Client: The target is a phage protein with this sequence: MTLPENYRRVLNLIKVGADNPITGAEISLILKLEERSVQSIISSLITRYNVPIIGIRHGFNRGYFIPANKEELLGGAKAFYNQVQKEQERLSVLLNADLTSYKELLKGG

The starting design is a 70-residue minibinder: GITKEERKRMLEDLLESFEEFSREVFKFFESLIRRVKGDPEAAKELADMLSDLREEAEEIKELIRELIRQ

In silico complex, binder last:
């Protein structure tokens, strides 16, 4: 595999198996790379180099692993899907509330 | 206080940020679907998840656009 140096360093830290996630913050600390750079490298590894990296919530950070089999791939994807749905629902609730409270401010009170 | 112009700019920034986030999510699922093209059942399950996320994202974008028009 012929990867740019930093891509290879990131990929070497991402382990096989859903029980072995590593967060972007951990990769950033270990490699002394900014978190946005780590995110960009992982995105490229997935979309450009076809590495099957699953990102799933691990506390407040996204943890990354390579699925050991298709069951882990689908399970990880489902977990991420559920997290995104929850975030979208929260945003929808806030946007709907903002519409009503905004109008009260315009009425002086 | 916040002006009408400042409020509109904040909402436009939110829409842009949400579109960028959505695009990253969609790319991720599209990549996984390509990974399992030889397994039609797995590909369908992932495509259904992606379809649901796209529909919900469109609803949220329309809510933001409505706020911008106010």
């Amino acid at each position: 595999m012929t990867l740019p140096e930093n891509y290879r360093r990131v990929l070497n830290l991402i382990k096989v198996g859903a029980d072995n996630p590593i967060t972007g913050a951990e990769i950033s600390l270990i490699l002394k790379l900014e978190e946005r750079s780590v995110q960009s490298i992982i995105s490229s590894l997935i979309t450009r180099y076809n590495v099957p990296i699953i990102g799933i919530r691990h506390g407040f950070n996204r943890g990354y692993f390579i699925p050991a089999n298709k069951e882990e791939l689908l399970g990880g994807a489902k977990a991420f899907y559920n997290q995104v749905q929850k975030e979208q629902e929260r945003l929808s609730v806030l946007l709907n509330a903002d519409l009503t409270s905004y109008k009260e401010l315009l009425k002086g009170g | 206080g916040i002006t009408k112009e400042e409020r509109k700019r904040m909402l436009e920034d939110l829409l842009e940020s949400f579109e960028e986030f959505s695009r990253e999510v969609f790319k991720f699922f599209e990549s996984l679907i390509r990974r399992v093209k030889g397994d039609p059942e797995a590909a369908k399950e992932l495509a259904d998840m992606l379809s649901d996320l796209r529909e919900e994202a469109e609803e949220i974008k329309e809510l933001i656009r409505e706020l911008i028009r106010q």

How does it sit on the target?

Consultant: It lays two helices against a mostly helical surface. On the binder's first helix, Val25, Phe28, Phe29 and Leu32 cover a hydrophobic patch around target Ile46, Ile54, Leu73 and Phe80. The second runs along target Leu74, Tyr81, Gln88 and Leu95, and Asp39 in the connecting loop forms a salt bridge with target Lys70. All structures and outcomes here are computed predictions, not measurements.

Client: Take that as the template, meaning the best design so far. Would an M10A candidate lose grip on the target?

Consultant: No, its predicted grip tightens, and it becomes the template. Neither methionine nor alanine at this first-helix position keeps contact with the target. Elsewhere, binder Phe21 now meets target Arg57, and binder Leu32 meets target Pro52, so the benefit may come indirectly from how the helix settles.

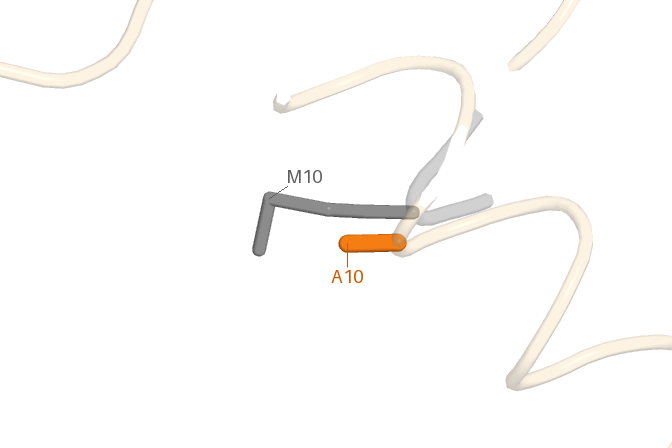
M10A, with no target residue near enough to draw; close-ups show old side chains in gray, new ones in orange and target residues in blue. Throughout, dashed lines are the polar contacts of just the one model drawn; a bond that most other predictions lack is treated as absent in the text.

Client: Is L63T a gain, a loss or neutral for binding?

Consultant: A predicted loss, so the template stays. Leu63, on the binder's second helix, rests against target Leu95 and Asn96. The shorter, more polar threonine reaches only Leu95, and binder Phe21 also parts from target Arg57. Either change could contribute.

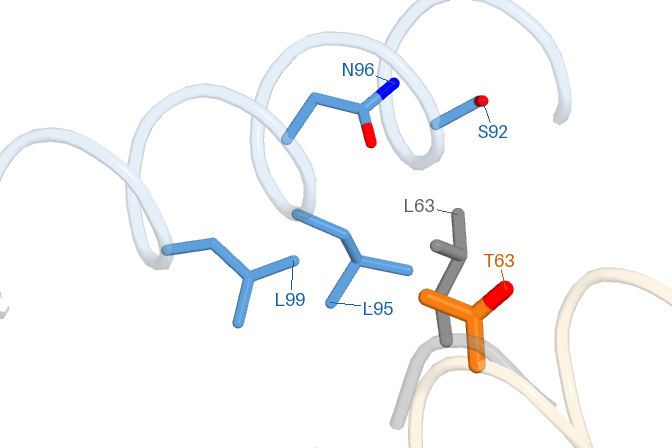
L63T beside target Ser92, Leu95, Asn96 and Leu99.

Client: Should L46M go into the affinity-maturation round?

Consultant: No, it is predicted to undermine binding severely. Leu46, early in the binder's second helix, sits against target Leu74. With methionine, the binder cannot be placed reliably, so there are no new contacts to compare. Perhaps a longer, more flexible chain fits poorly where branched leucine sits.

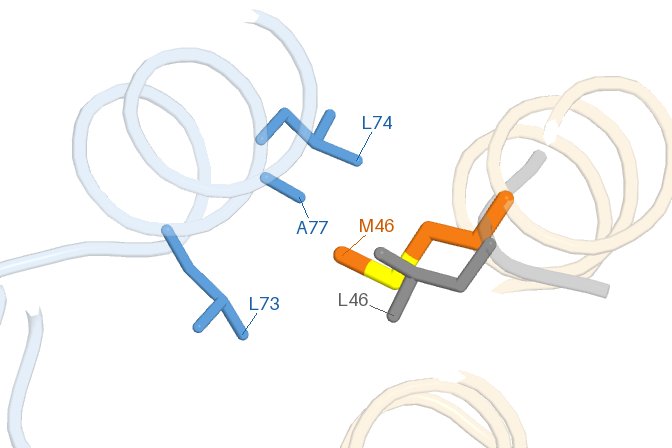
L46M with target Leu73, Leu74 and Ala77.

Client: Would the F28D candidate lose grip?

Consultant: Yes, its modelled grip loosens greatly, and it is dropped. Binder Phe28, on the first helix, lies against target Ile46, Ile56 and Phe80. Aspartate leaves no trustworthy arrangement of the complex. The likely cost is losing a large nonpolar surface while putting a charge where it would shed water without finding a partner.

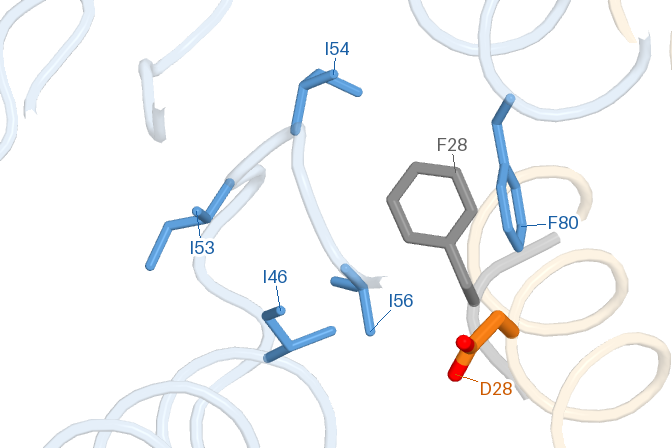
F28D among target Ile46, Ile53, Ile54, Ile56 and Phe80.

Client: How would you label S31V?

Consultant: A computed gain, and it joins the template. Binder Ser31, on the first helix, touches target Ile46; valine keeps that contact and adds target Asn50. Binder Leu32 also picks up target Ala77, while binder Phe18 leaves target Gln88. A modestly larger, nonpolar side chain plausibly covers this edge of the hydrophobic patch better.

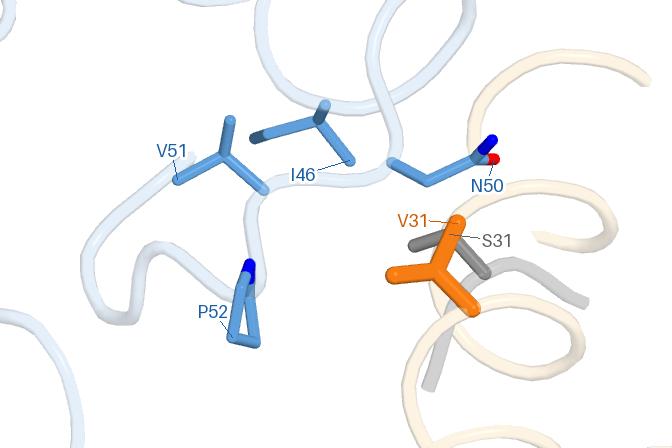
S31V near target Ile46, Asn50, Val51 and Pro52.

Client: Should E24Y and E45Y go into affinity maturation together?

Consultant: Yes, the pair is predicted to boost binding, and both carry forward. On the binder's first helix, Glu24 hydrogen-bonds to target Ser43, whereas Tyr24 spreads across target Ser43, Ile46, Thr47 and Arg57. On the second, Glu45 only grazes target Leu74, whereas Tyr45 rests on it. Binder Leu46 loses target Leu73. Tyrosine's broad ring and polar tip may suit these partly exposed sites, but neither mutation can be credited alone.

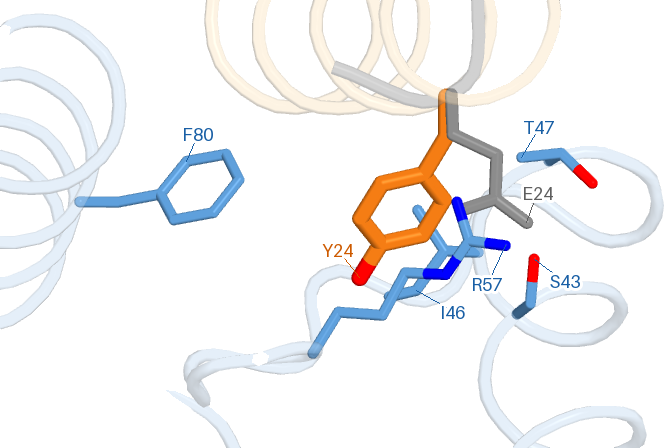
E24Y with target Ser43, Ile46, Thr47, Arg57 and Phe80.

Client: Would G1H with M49L loosen the grip?

Consultant: No, the expected grip is about the same, and the template stands. The binder's first residue has no lasting target contact as glycine or histidine. On its second helix, Met49 spans target Lys78 and Tyr81, while leucine keeps only Tyr81. Binder Asp39, Tyr45 and Asp52 also lose contacts with target Lys70, Leu74 and Gln85, respectively, at no evident net cost.

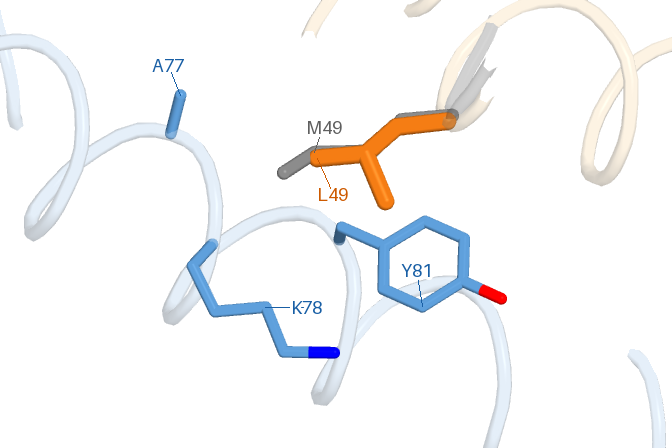
M49L beside target Ala77, Lys78 and Tyr81.

Client: Gain, loss or neutral for I2L?

Consultant: Neutral in the prediction, so it is not kept. This swaps one nonpolar side chain for its isomer in the binder's opening loop, and neither engages the target consistently.

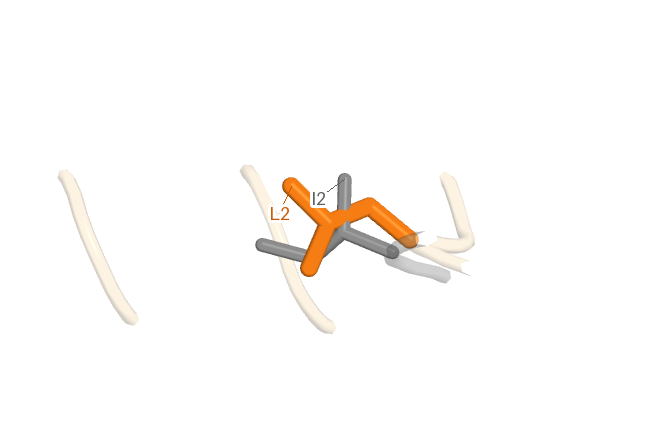
I2L, with no target residue close enough to show.

Client: Does M49L alone belong in the maturation round?

Consultant: It is optional; predicted binding seems unaffected, and the template keeps methionine. Leucine again holds target Tyr81 and gives up Lys78. Binder Tyr45 leaves target Leu74, and binder Asp52 loses its hydrogen bond to target Gln85. Covering the Tyr81 ring may be all this position needs to do.

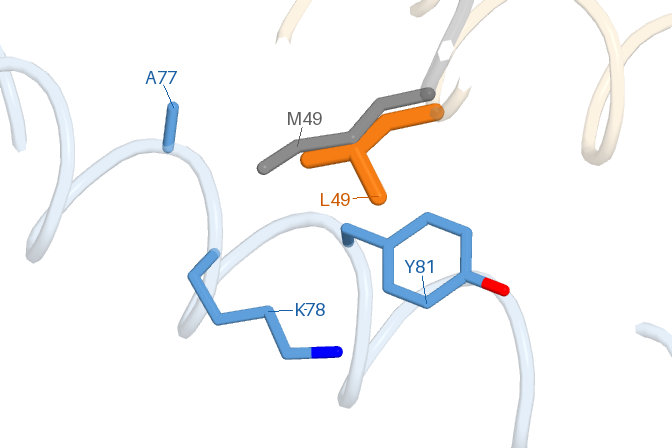
M49L with target Ala77, Lys78 and Tyr81.

Client: If Y24Q and F28I were made together, would the binder lose grip?

Consultant: Yes, its computed grip loosens, so neither is kept. Binder Tyr24 covers target Ser43, Ile46, Thr47 and Arg57, while glutamine offers just a hydrogen bond to Ser43. Binder Ile28 stays on target Phe80 but trades Ile54 for Ile46, and binder Arg35 gains target Leu73. Removing both rings may leave too little surface covered, though their separate effects are unknown.

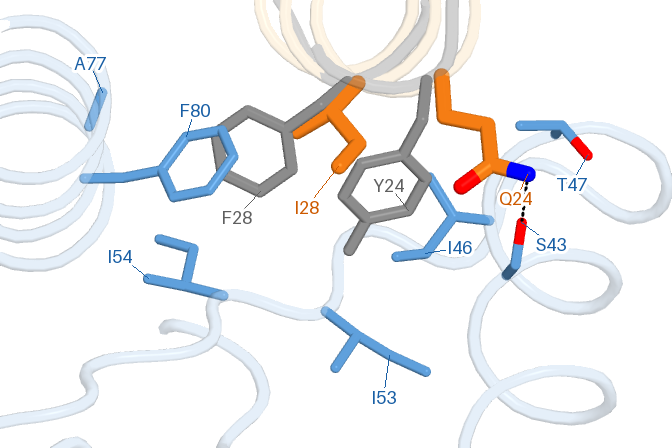
F28I and Y24Q with target residues including Ser43, Ile46, Thr47, Ile54 and Phe80.

Client: What label does F18H with L67E get?

Consultant: Neutral for modelled binding, and the template is unchanged. Phe18 on the binder's first helix leans on target Leu91, which histidine hardly reaches. Leu67, near the end of the second, meets target Leu95 and Leu99, while glutamate only brushes Leu95. Binder Asp52 and Leu53 both lose target Gln85. Binder Leu14 comes onto target Leu91 and may compensate, but the contacts do not fully explain this tolerance.

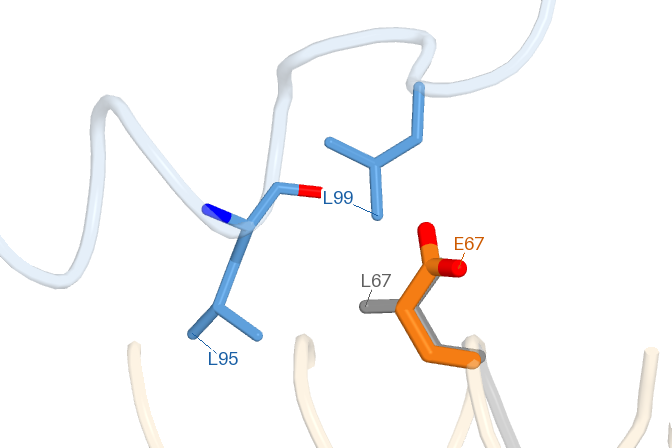
L67E beside target Leu95 and Leu99.

Client: Should L46T with E56R go forward for maturation?

Consultant: No, the pair is expected to weaken binding. Both lie on the binder's second helix, where Leu46 sits against target Leu74 and Glu56 against target Gln88. Threonine scarcely reaches Leu74, and arginine only skims target Gln85 and Gln88. Binder Met49 gains target Ala77, but binder Leu32, Val36 and Tyr45 lose target Pro52, Leu73 and Leu74, respectively. That suggests looser packing around the binder's turn, although either mutation could be responsible.

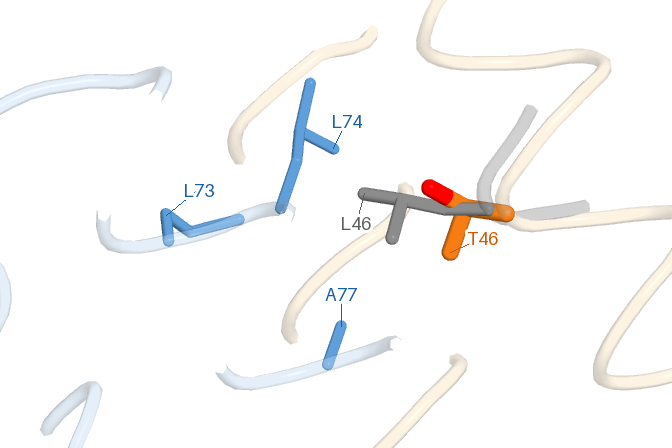
L46T near target Leu73, Leu74 and Ala77.

Client: Would G1H by itself cost any grip?

Consultant: No, the predicted grip holds about level, and glycine stays. Neither residue settles on the target from this end of the chain. Binder Tyr45 and Asp52 again lose target Leu74 and Gln85, respectively. Since unrelated mutations remove these contacts without penalty, they are probably marginal.

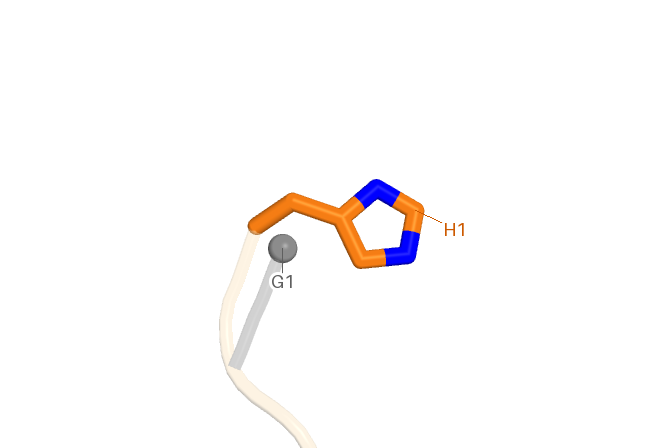
G1H, with the old binder laid onto the new pose and no target residue near enough to draw.

Client: Is F21D with F28L a gain, a loss or neutral?

Consultant: A predicted gain, and this candidate becomes the template. On the binder's first helix, Phe21 touches target Val84; aspartate instead forms a salt bridge with target Arg57, though it also sits near the like charge of target Glu87. Binder Leu28 keeps target Phe80 and exchanges Ile54 for Ile46.

Around them, binder Lys27 gains a hydrogen bond to target Asn50, and binder Leu32 shifts from target Ala77 to Ile54. Binder Val36 takes over from Asp39 in packing against target Lys70, and binder Tyr24 leaves target Thr47. Aspartate has a charged partner here, unlike in the nonpolar surroundings of position 28, which may be why it fits. Leucine touches the same residues as isoleucine does in the earlier pair, but generally suits a helix better. Neither mutation is isolated, so the credit belongs to the pair.

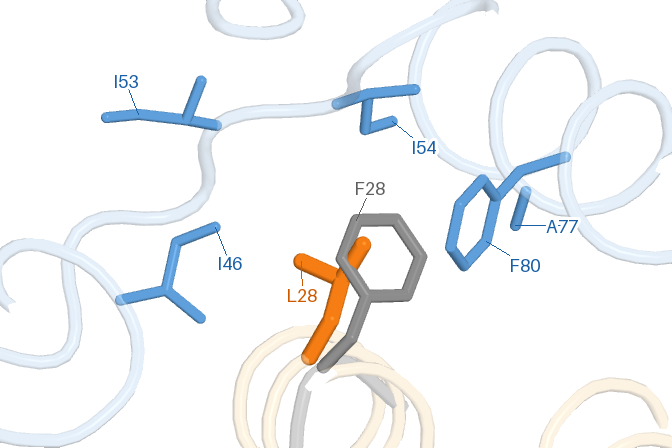
F28L among target Ile46, Ile53, Ile54, Ala77 and Phe80.

Client: On this template, should L63T go into the maturation round?

Consultant: It is optional; computed binding seems unaffected, and leucine stays. Threonine again keeps target Leu95 and loses Asn96. Target Asp98 also loses its salt bridge with binder Arg7 and its contact with binder Leu67. The same local change is harmful on the earlier template, so its cost apparently depends on the rest of the interface.

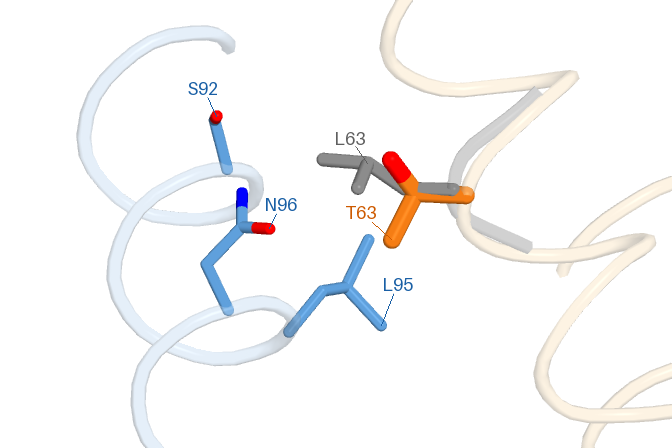
L63T with target Ser92, Leu95 and Asn96.

Client: Would a candidate with Y24K and D39S lose grip?

Consultant: No, its modelled grip is much the same, and neither mutation is adopted. Binder Tyr24 now covers target Ser43, Ile46 and Phe80, while lysine touches only Ser43. In the binder's loop, serine replaces the Asp39 salt bridge to target Lys70 with a hydrogen bond, and Val36 loses that lysine. Binder Asp21 parts from both target Arg57 and Glu87, so lost attraction and relieved repulsion may offset each other. Why the reduced packing costs so little is unclear.

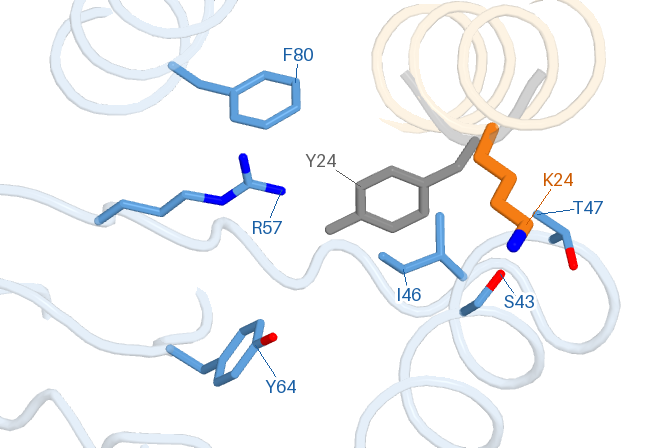
Y24K beside target Ser43, Ile46, Thr47, Arg57, Tyr64 and Phe80.

Client: Which design is best overall?

Consultant: The one carrying M10A, F21D, E24Y, F28L, S31V and E45Y. It is predicted to bind far better than the start, with a confidently modelled interface.

Its sequence is: GITKEERKRALEDLLESFEEDSRYVFKLFEVLIRRVKGDPEAAKYLADMLSDLREEAEEIKELIRELIRQ

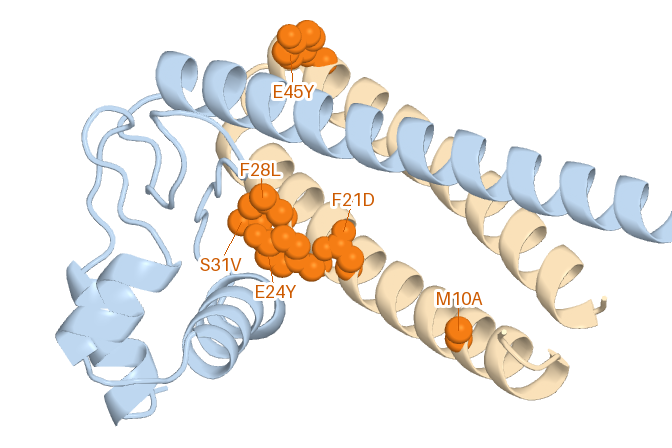
The final complex, with the target pale blue, the binder pale orange and side chains that differ from the start as orange spheres.

Client: So what does this target want from a binder?

Consultant: The predictions favor a nonpolar core, with leucine or phenylalanine at binder position 28 against target Phe80, valine at 31 beside target Asn50 and Pro52, and leucine at 46 against target Leu74. Binder Val25, Phe29, Leu32 and Leu53 complete that face, though no candidate tests them. Away from the interface, alanine is favored over methionine at 10.

At the rim, they favor binder Tyr24 with Tyr45, and Asp21 near target Arg57 when paired with Leu28, although neither Tyr24 nor that salt bridge looks indispensable. Binder positions 1, 2, 18, 39, 49 and 67 tolerate the substitutions tried, while leucine is the safer choice at 63.

They argue most strongly against aspartate at 28 and methionine at 46, and also against Y24Q with F28I and L46T with E56R. Overall, they favor keeping the target's hydrophobic patch covered with well-fitting side chains and leaving charges at its edge.